# Editing a nanobody against an ImmA/IrrE family metallo-endopeptidase

The target, an ImmA/IrrE family metallo-endopeptidase from Eubacteriales: MSLCEVVEKDSVIAELVDLGKRKDLEIIIKPFKSRARGLMVGKTIAIRKGLSIEEMRYTLAHEMAHAYLHSDKGNTIFSEKHSEYEEQADRAAMMLLDLLEKKKALN

The starting binder, a nanobody of 115 residues: QVQLQESGGGLVQAGGSLRLSCAASGSTVSTNSVTWYRQAPGKQREWVATMRLTGAKLYASSVEGRFTLSRDNAKNTVYLQMNSLKPEDTAVYYCNLIDGLQEYWGQGTQVTVSS

Modelled complex:
Amino acid sequence: MSLCEVVEKDSVIAELVDLGKRKDLEIIIKPFKSRARGLMVGKTIAIRKGLSIEEMRYTLAHEMAHAYLHSDKGNTIFSEKHSEYEEQADRAAMMLLDLLEKKKALN
Amino acid sequence: QVQLQESGGGLVQAGGSLRLSCAASGSTVSTNSVTWYRQAPGKQREWVATMRLTGAKLYASSVEGRFTLSRDNAKNTVYLQMNSLKPEDTAVYYCNLIDGLQEYWGQGTQVTVSS
């Protein structure tokens, strides 16, 4: 399923993609050779092909959190603070998704 | 007042199983996301698994296929079934509940996996 098809089908992902555009981020879906679900390199967020809608919501929210919290840290995967940055991104992603899901429920 | 109580930790041999419980009061597990984190000595706390408010289940790559979430709404409890345990799963496991912009934590339950 392409990114365009997912955006048409899921309003939470559509909102996340819109936030990414406002942050001047490119979002792509591609096959991964590793077990990683997502990756951010420069201004590009890559999402693993074949994720469920819920996995994609989480992964995109997690990478968006890095864009907001860690944009000045370079490639965080190699940082000595990598685990700290990941924990921060996970918590921020869960809060962002909670707000978007509850917004959706009000419609 | 929201409170979370973890239970079910203990000492187990590698390859064994444990089931952790996160019982909530003052908030509901059926309408909020409940997440398990773990922290090994000297390491940063890391994400393990999340029961989304939608009922969707998400797992860290390191535990996928071995750990399983379930939820009992009548008991207001989320469970983490941990199978095929490895020594690297040794940690204090914390339950986390997010309700809007508020984040709540339990006090943790120790899991020790001997080789």

The site is mostly helical. On the target, M94, M95, L97 and L99 offer nonpolar surface among the charged E87, D90, R91, D98, E101 and K102, with E54, E55, Y58 and the loop residue R37 alongside. Numbering is sequential along each chain and follows no antibody scheme.

All structures and outcomes here are a model's predictions, plausible but unmeasured. Each candidate is built on the best design so far and compared with it.

## D99->E

What does D99->E do to predicted binding? Little.

In CDR3, D99 forms a salt bridge with target K102, while the longer glutamate only grazes target D98 and K102. The bridge appears to be worth little. D99 stays.

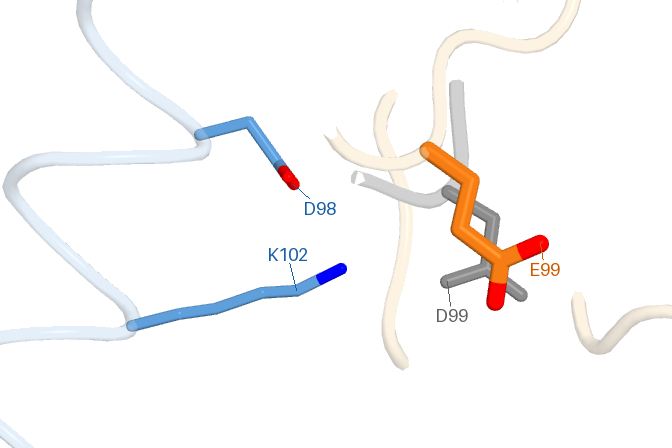
D99->E near target D98 and K102, with the old side chain gray, the new one orange and target residues blue. These views use one predicted model apiece and draw its polar contacts as dashes; the text follows the consensus of the predictions, so the two can differ.

## R52->Y

Is R52->Y tolerated without loss of affinity? No, predicted affinity falls.

In CDR2, R52 bridges to target E54 and E101 and touches L97, though it lies near the like charge of R57. Tyrosine yields no reliable pose, so the contacts cannot tell us why. The edit is dropped.

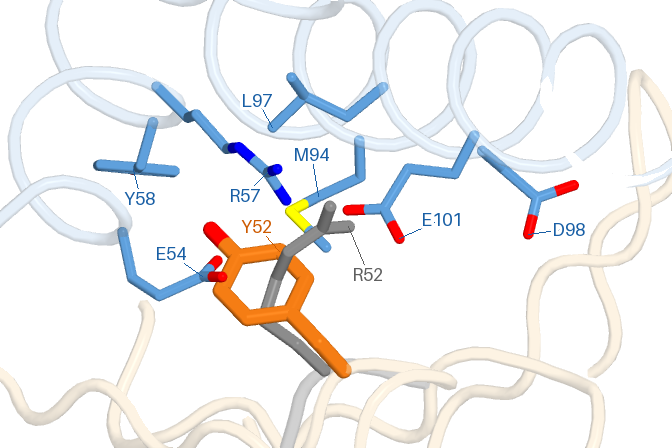
R52->Y among target E54, R57, M94, L97 and E101.

## T54->V and D99->Y

With T54->V and D99->Y, would the complex be more or less stable? Far less stable, the model predicts.

Valine lacks the hydroxyl that CDR2's T54 offers in its hydrogen bond to target E54, and tyrosine lacks the charge that pairs with target K102. No dependable pose emerges, and neither edit can be blamed alone. Both are discarded.

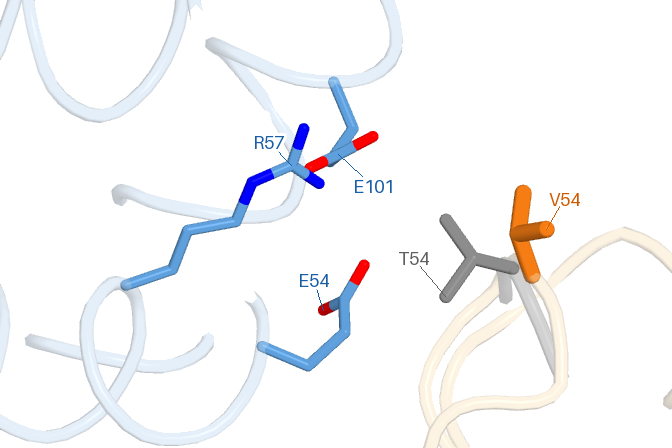
T54->V, laid onto the earlier design's pose, near target E54, R57 and E101.

## R52->F

Is binding lower or higher after R52->F? It is predicted to be much higher.

Phenylalanine gives up arginine's salt bridges and rests against target M94 and L97. Covering this nonpolar patch, and removing a positive charge near target R57, probably outweighs the loss. Since tyrosine fares worse, a hydroxyl seems unwelcome here. Elsewhere, binder Q44 gains a hydrogen bond to target E87, and binder L101 loosens from target L99. This becomes the best design so far.

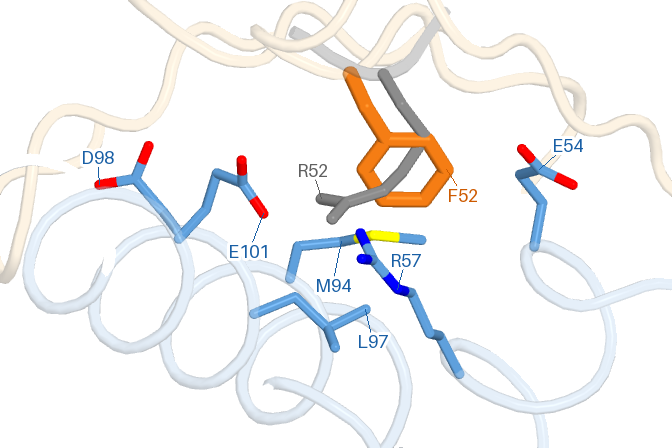
R52->F among target E54, R57, M94, L97 and E101.

## N32->D and Y59->F

What is the effect of N32->D with Y59->F on predicted binding? Strongly negative.

In CDR1, N32 hydrogen-bonds to target K102, and in CDR2, Y59 has a backbone hydrogen bond to target R37. Both bonds could survive in principle, yet the model cannot place this candidate with confidence. The cause is unclear, and neither edit is kept.

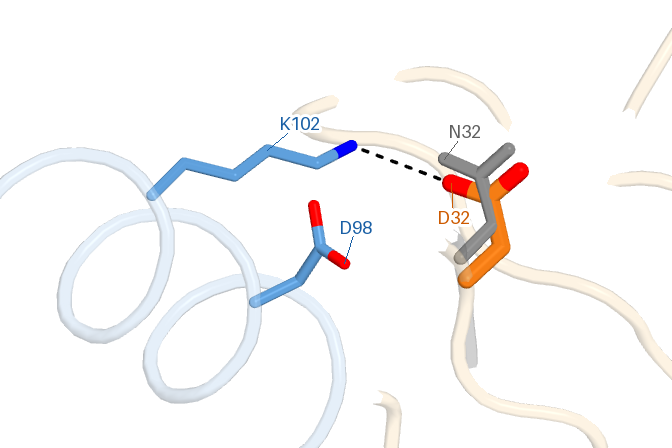
N32->D near target D98 and K102.

## I98->Y and L101->M

Can the binder take I98->Y and L101->M without losing affinity? No, a loss is predicted.

In CDR3, I98 lies against target M94, M95 and D98. Tyrosine loses M94, and binder M101 finds no lasting partner. Binder N32 and L53 also lose their contacts with target K102. The thinner interface may explain the result, and both edits are dropped.

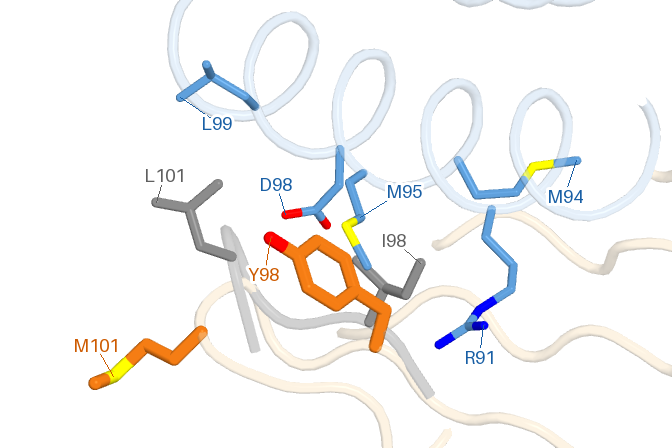
I98->Y and L101->M near target R91, M94, M95, D98 and L99.

## F52->Y and I98->R

Would F52->Y with I98->R make the complex more or less stable? Much less stable, by prediction.

Binder Y52 only brushes target M94 and L97, where phenylalanine sits snugly. Binder R98 keeps isoleucine's partners but brings a positive charge near target R91, which loses its contact with binder Y37. Either edit could hurt, and neither goes forward.

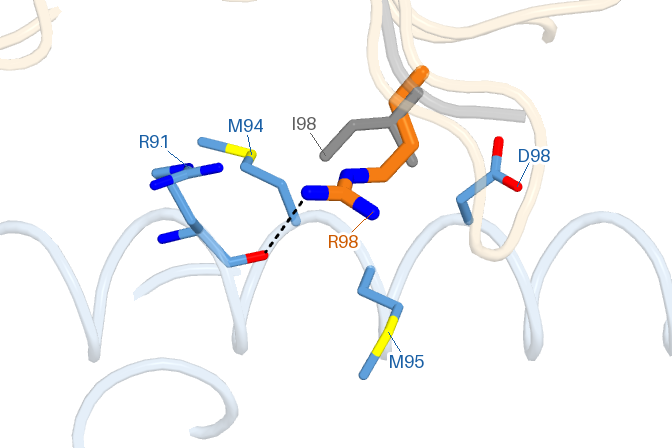
I98->R near target R91, M94, M95 and D98.

## I98->F

Does binding fall or rise after I98->F? In the model, it rises.

The ring keeps target M95 and D98 and trades M94 for L99, so a larger nonpolar side chain seems to suit this surface. The gain comes despite losing the bond from binder Q44 to target E87 and the bridge from binder D99 to target K102, although repulsion between D99 and target D98 also goes. F98 joins F52 in the best design so far.

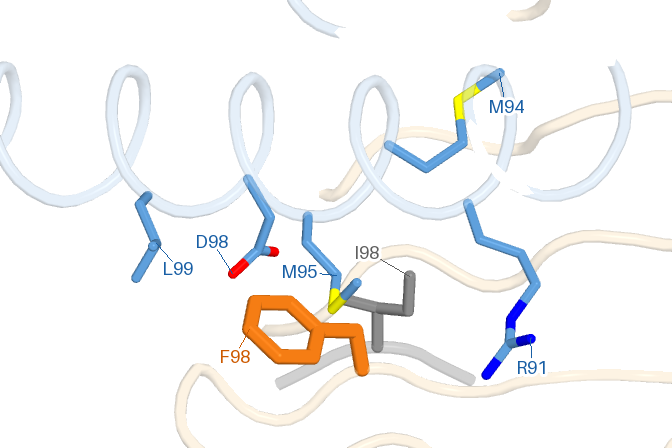
I98->F near target M94, M95, D98 and L99.

## T31->S

What is the predicted effect of T31->S on binding? Neutral.

Either residue at this CDR1 position only skims target K102, so threonine's methyl group probably contributes little. Binder L53 picks up a contact with target D98 without evident benefit. T31 stays.

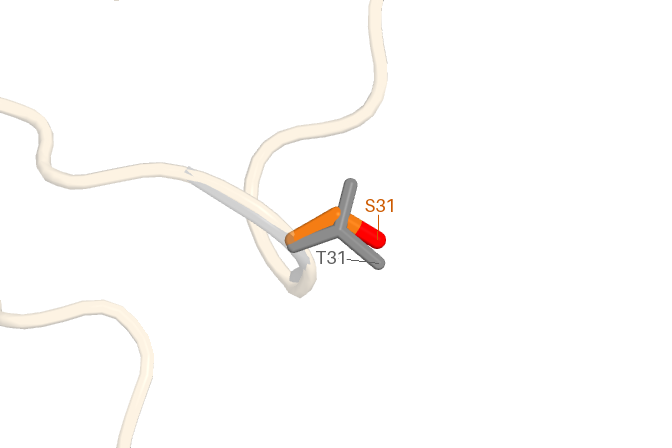
T31->S, with no target residue close enough to draw.

## T54->N

Is T54->N tolerated with affinity intact? No, predicted affinity drops sharply.

Both side chains lean on target E101, so the contacts do not explain the loss. Even an exchange between small polar residues can be costly. T54 stays.

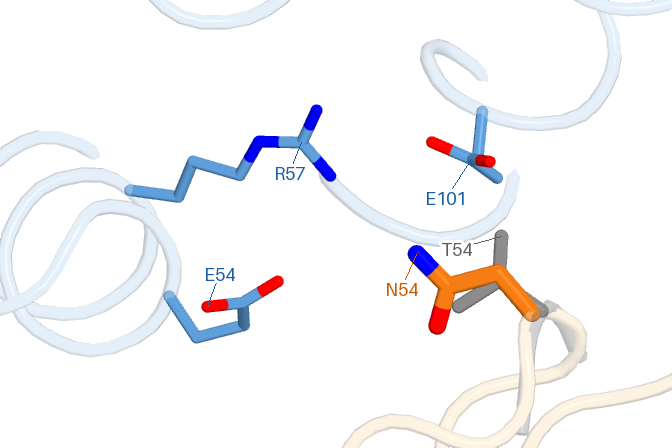
T54->N near target E54, R57 and E101.

## F52->Q

If F52->Q went in, would the complex gain or lose stability? It is expected to lose a great deal.

A flexible polar amide replaces the ring covering target M94 and L97, and no trustworthy pose results. This fits the idea that the patch favors a nonpolar partner. F52 stays.

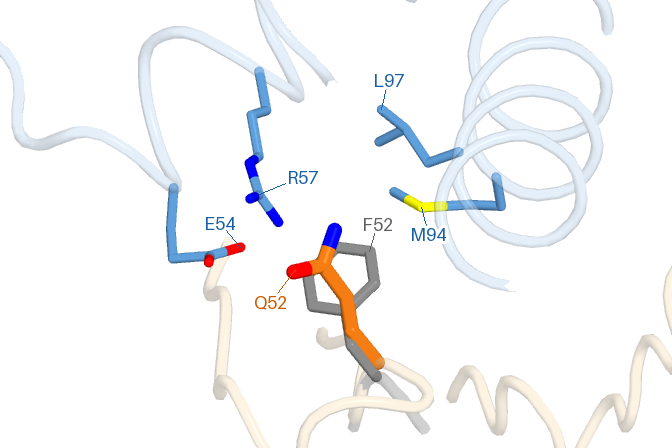
F52->Q, laid onto the earlier design's pose, near target E54, R57, M94 and L97.

## G100->A

Is binding lower or higher after G100->A? Neither; the prediction is essentially the same.

In CDR3, G100 grazes target D98, L99 and K102, while alanine holds no consistent contact. Gains at binder T31, Q44 and R45 may offset losses at binder F98 and E103. G100 stays.

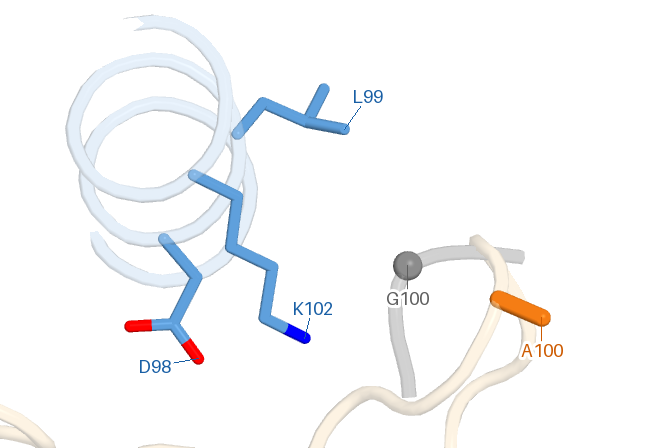
G100->A near target D98, L99 and K102.

## F98->Y

What effect does F98->Y have on binding? A negative one, in the model.

Tyrosine retains target M95 and D98 but loses L99, and binder Q44's regained bond to target E87 does not make up the difference. As at binder position 52, the hydroxyl seems ill suited to nonpolar surroundings. F98 stays.

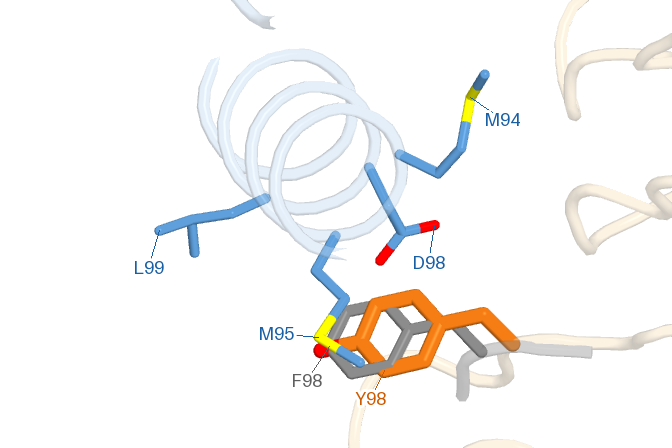
F98->Y near target M94, M95, D98 and L99.

## Y59->W and D99->E

Are Y59->W and D99->E tolerated without loss of affinity? Yes, and predicted affinity even improves.

Binder W59 keeps the backbone bond to target R37, while binder E99 gives up a faint touch on target K102. Elsewhere, binder T31, Q44 and L53 gain contacts with target K102, E87 and D98 respectively, and binder F98 loses target D98 and L99.

D99->E alone is neutral in the starting design, which hints at a role for tryptophan, but no candidate separates the two here. Both enter the best design so far.

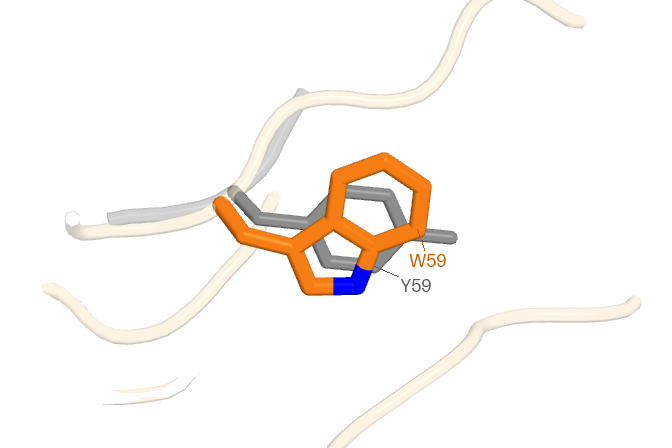
Y59->W, with no target residue close enough to draw.

## S33->A and L58->Y

Would the complex be more or less stable with S33->A and L58->Y? Far less stable, as computed.

In CDR1, S33 makes side-chain and backbone hydrogen bonds with target D98. In CDR2, L58 nestles against target R37, E55 and Y58. Losing the serine hydroxyl or crowding the leucine's site could be responsible, but there is no reliable pose to check. Both edits are dropped.

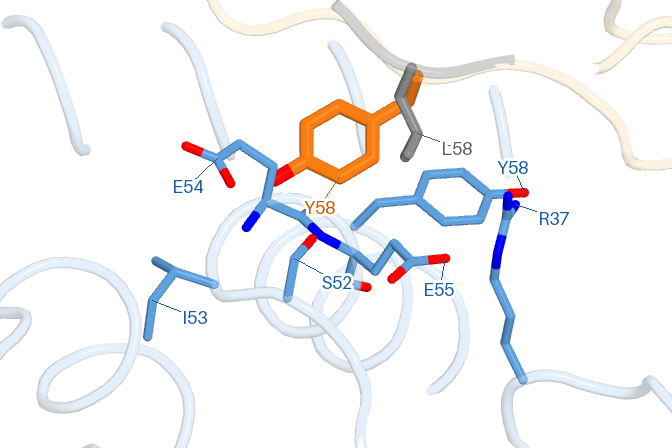
L58->Y, laid onto the earlier design's pose, near target R37, E54, E55 and Y58.

## L58->H

Is binding weaker or stronger after L58->H? It is predicted to be much weaker.

Histidine still touches target E55 and Y58 and even hydrogen-bonds to R37. However, binder W59 loses its backbone bond to that arginine, and binder Q44 its bond to target E87. The new polar contact apparently cannot replace leucine's fit, so L58 stays.

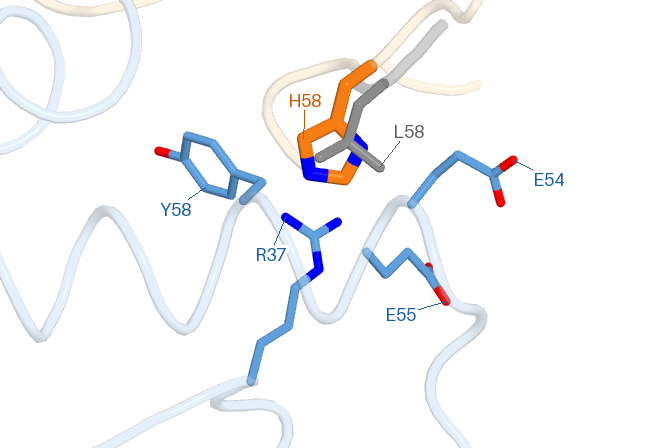
L58->H near target R37, E54, E55 and Y58.

## N32->D and L58->Q

What is the effect of N32->D with L58->Q on modelled binding? Sharply negative.

These edits alter a hydrogen-bond partner of target K102 and the leucine lying against target R37, E55 and Y58, leaving no convincing pose. Both positions feature in other poor candidates, so either could be the cause. Neither edit is kept.

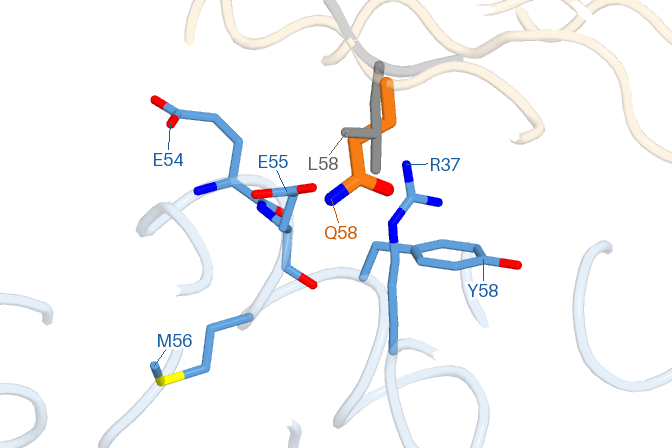
L58->Q, laid onto the earlier design's pose, near target R37, E55 and Y58.

## T50->R and T54->E

Are T50->R and T54->E tolerated without loss of affinity? Yes, with predicted affinity about unchanged.

In CDR2, R50 keeps threonine's contact with target M94 and adds a salt bridge to target E101. Binder E54 bridges to target R57 but puts a like charge beside target E101, which T54 simply touches. Binder S33 trades its bonds to target D98 for one to E101. These and other shifts seem to cancel, and the edits are not adopted.

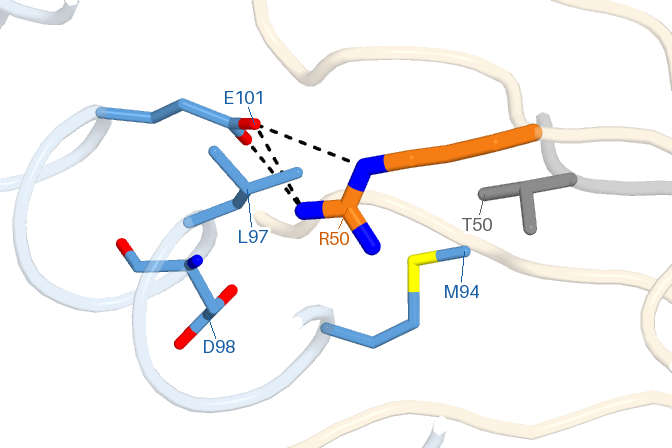
T50->R near target M94, L97, D98 and E101.

## The resulting design

The overall best carries R52->F, Y59->W, I98->F and D99->E. It is predicted to bind far better than the start, with a confidently modelled interface.

Its sequence: QVQLQESGGGLVQAGGSLRLSCAASGSTVSTNSVTWYRQAPGKQREWVATMFLTGAKLWASSVEGRFTLSRDNAKNTVYLQMNSLKPEDTAVYYCNLFEGLQEYWGQGTQVTVSS

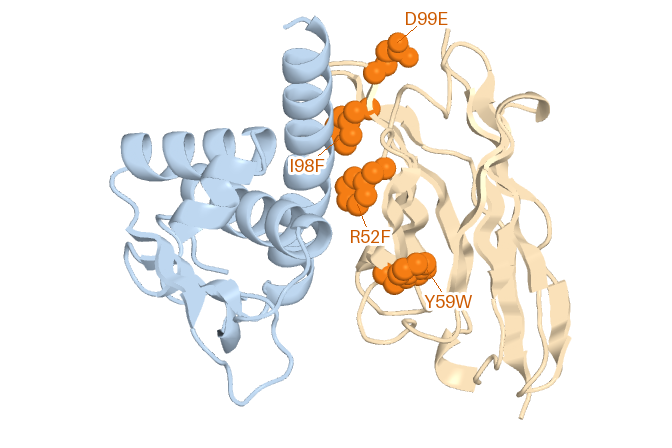
The final complex, with the target pale blue, the binder pale orange and side chains that differ from the start as orange spheres.

## What this target wants from a binder

The predictions favor nonpolar rings on the target's methionine-bearing surface: binder F52 against target M94 and L97, and binder F98 against target M95 and R91. Tyrosine does worse at both positions, and glutamine far worse at 52.

They also favor leucine at binder position 58, beside target R37, E55 and Y58, and threonine over asparagine at binder position 54. W59 and E99 are favored as a pair. Binder N32 and S33 hydrogen-bond to target K102 and D98 and seem worth keeping, though each is changed only alongside another edit.

The framework supplies contacts that no edit tests. Binder Y37 and W105 meet target R91, binder W47 covers target Y58, D90 and M94, binder Q44 and R45 engage target E87, and binder E64 pairs with target R37. CDR3's E103 adds a salt bridge to target R91.

Small changes at binder positions 31, 99 and 100 make little predicted difference alone. Although the site is rich in charge, the predictions give no reason to chase extra salt bridges or hydrogen bonds, least of all at the expense of nonpolar fit at binder positions 52, 58 and 98.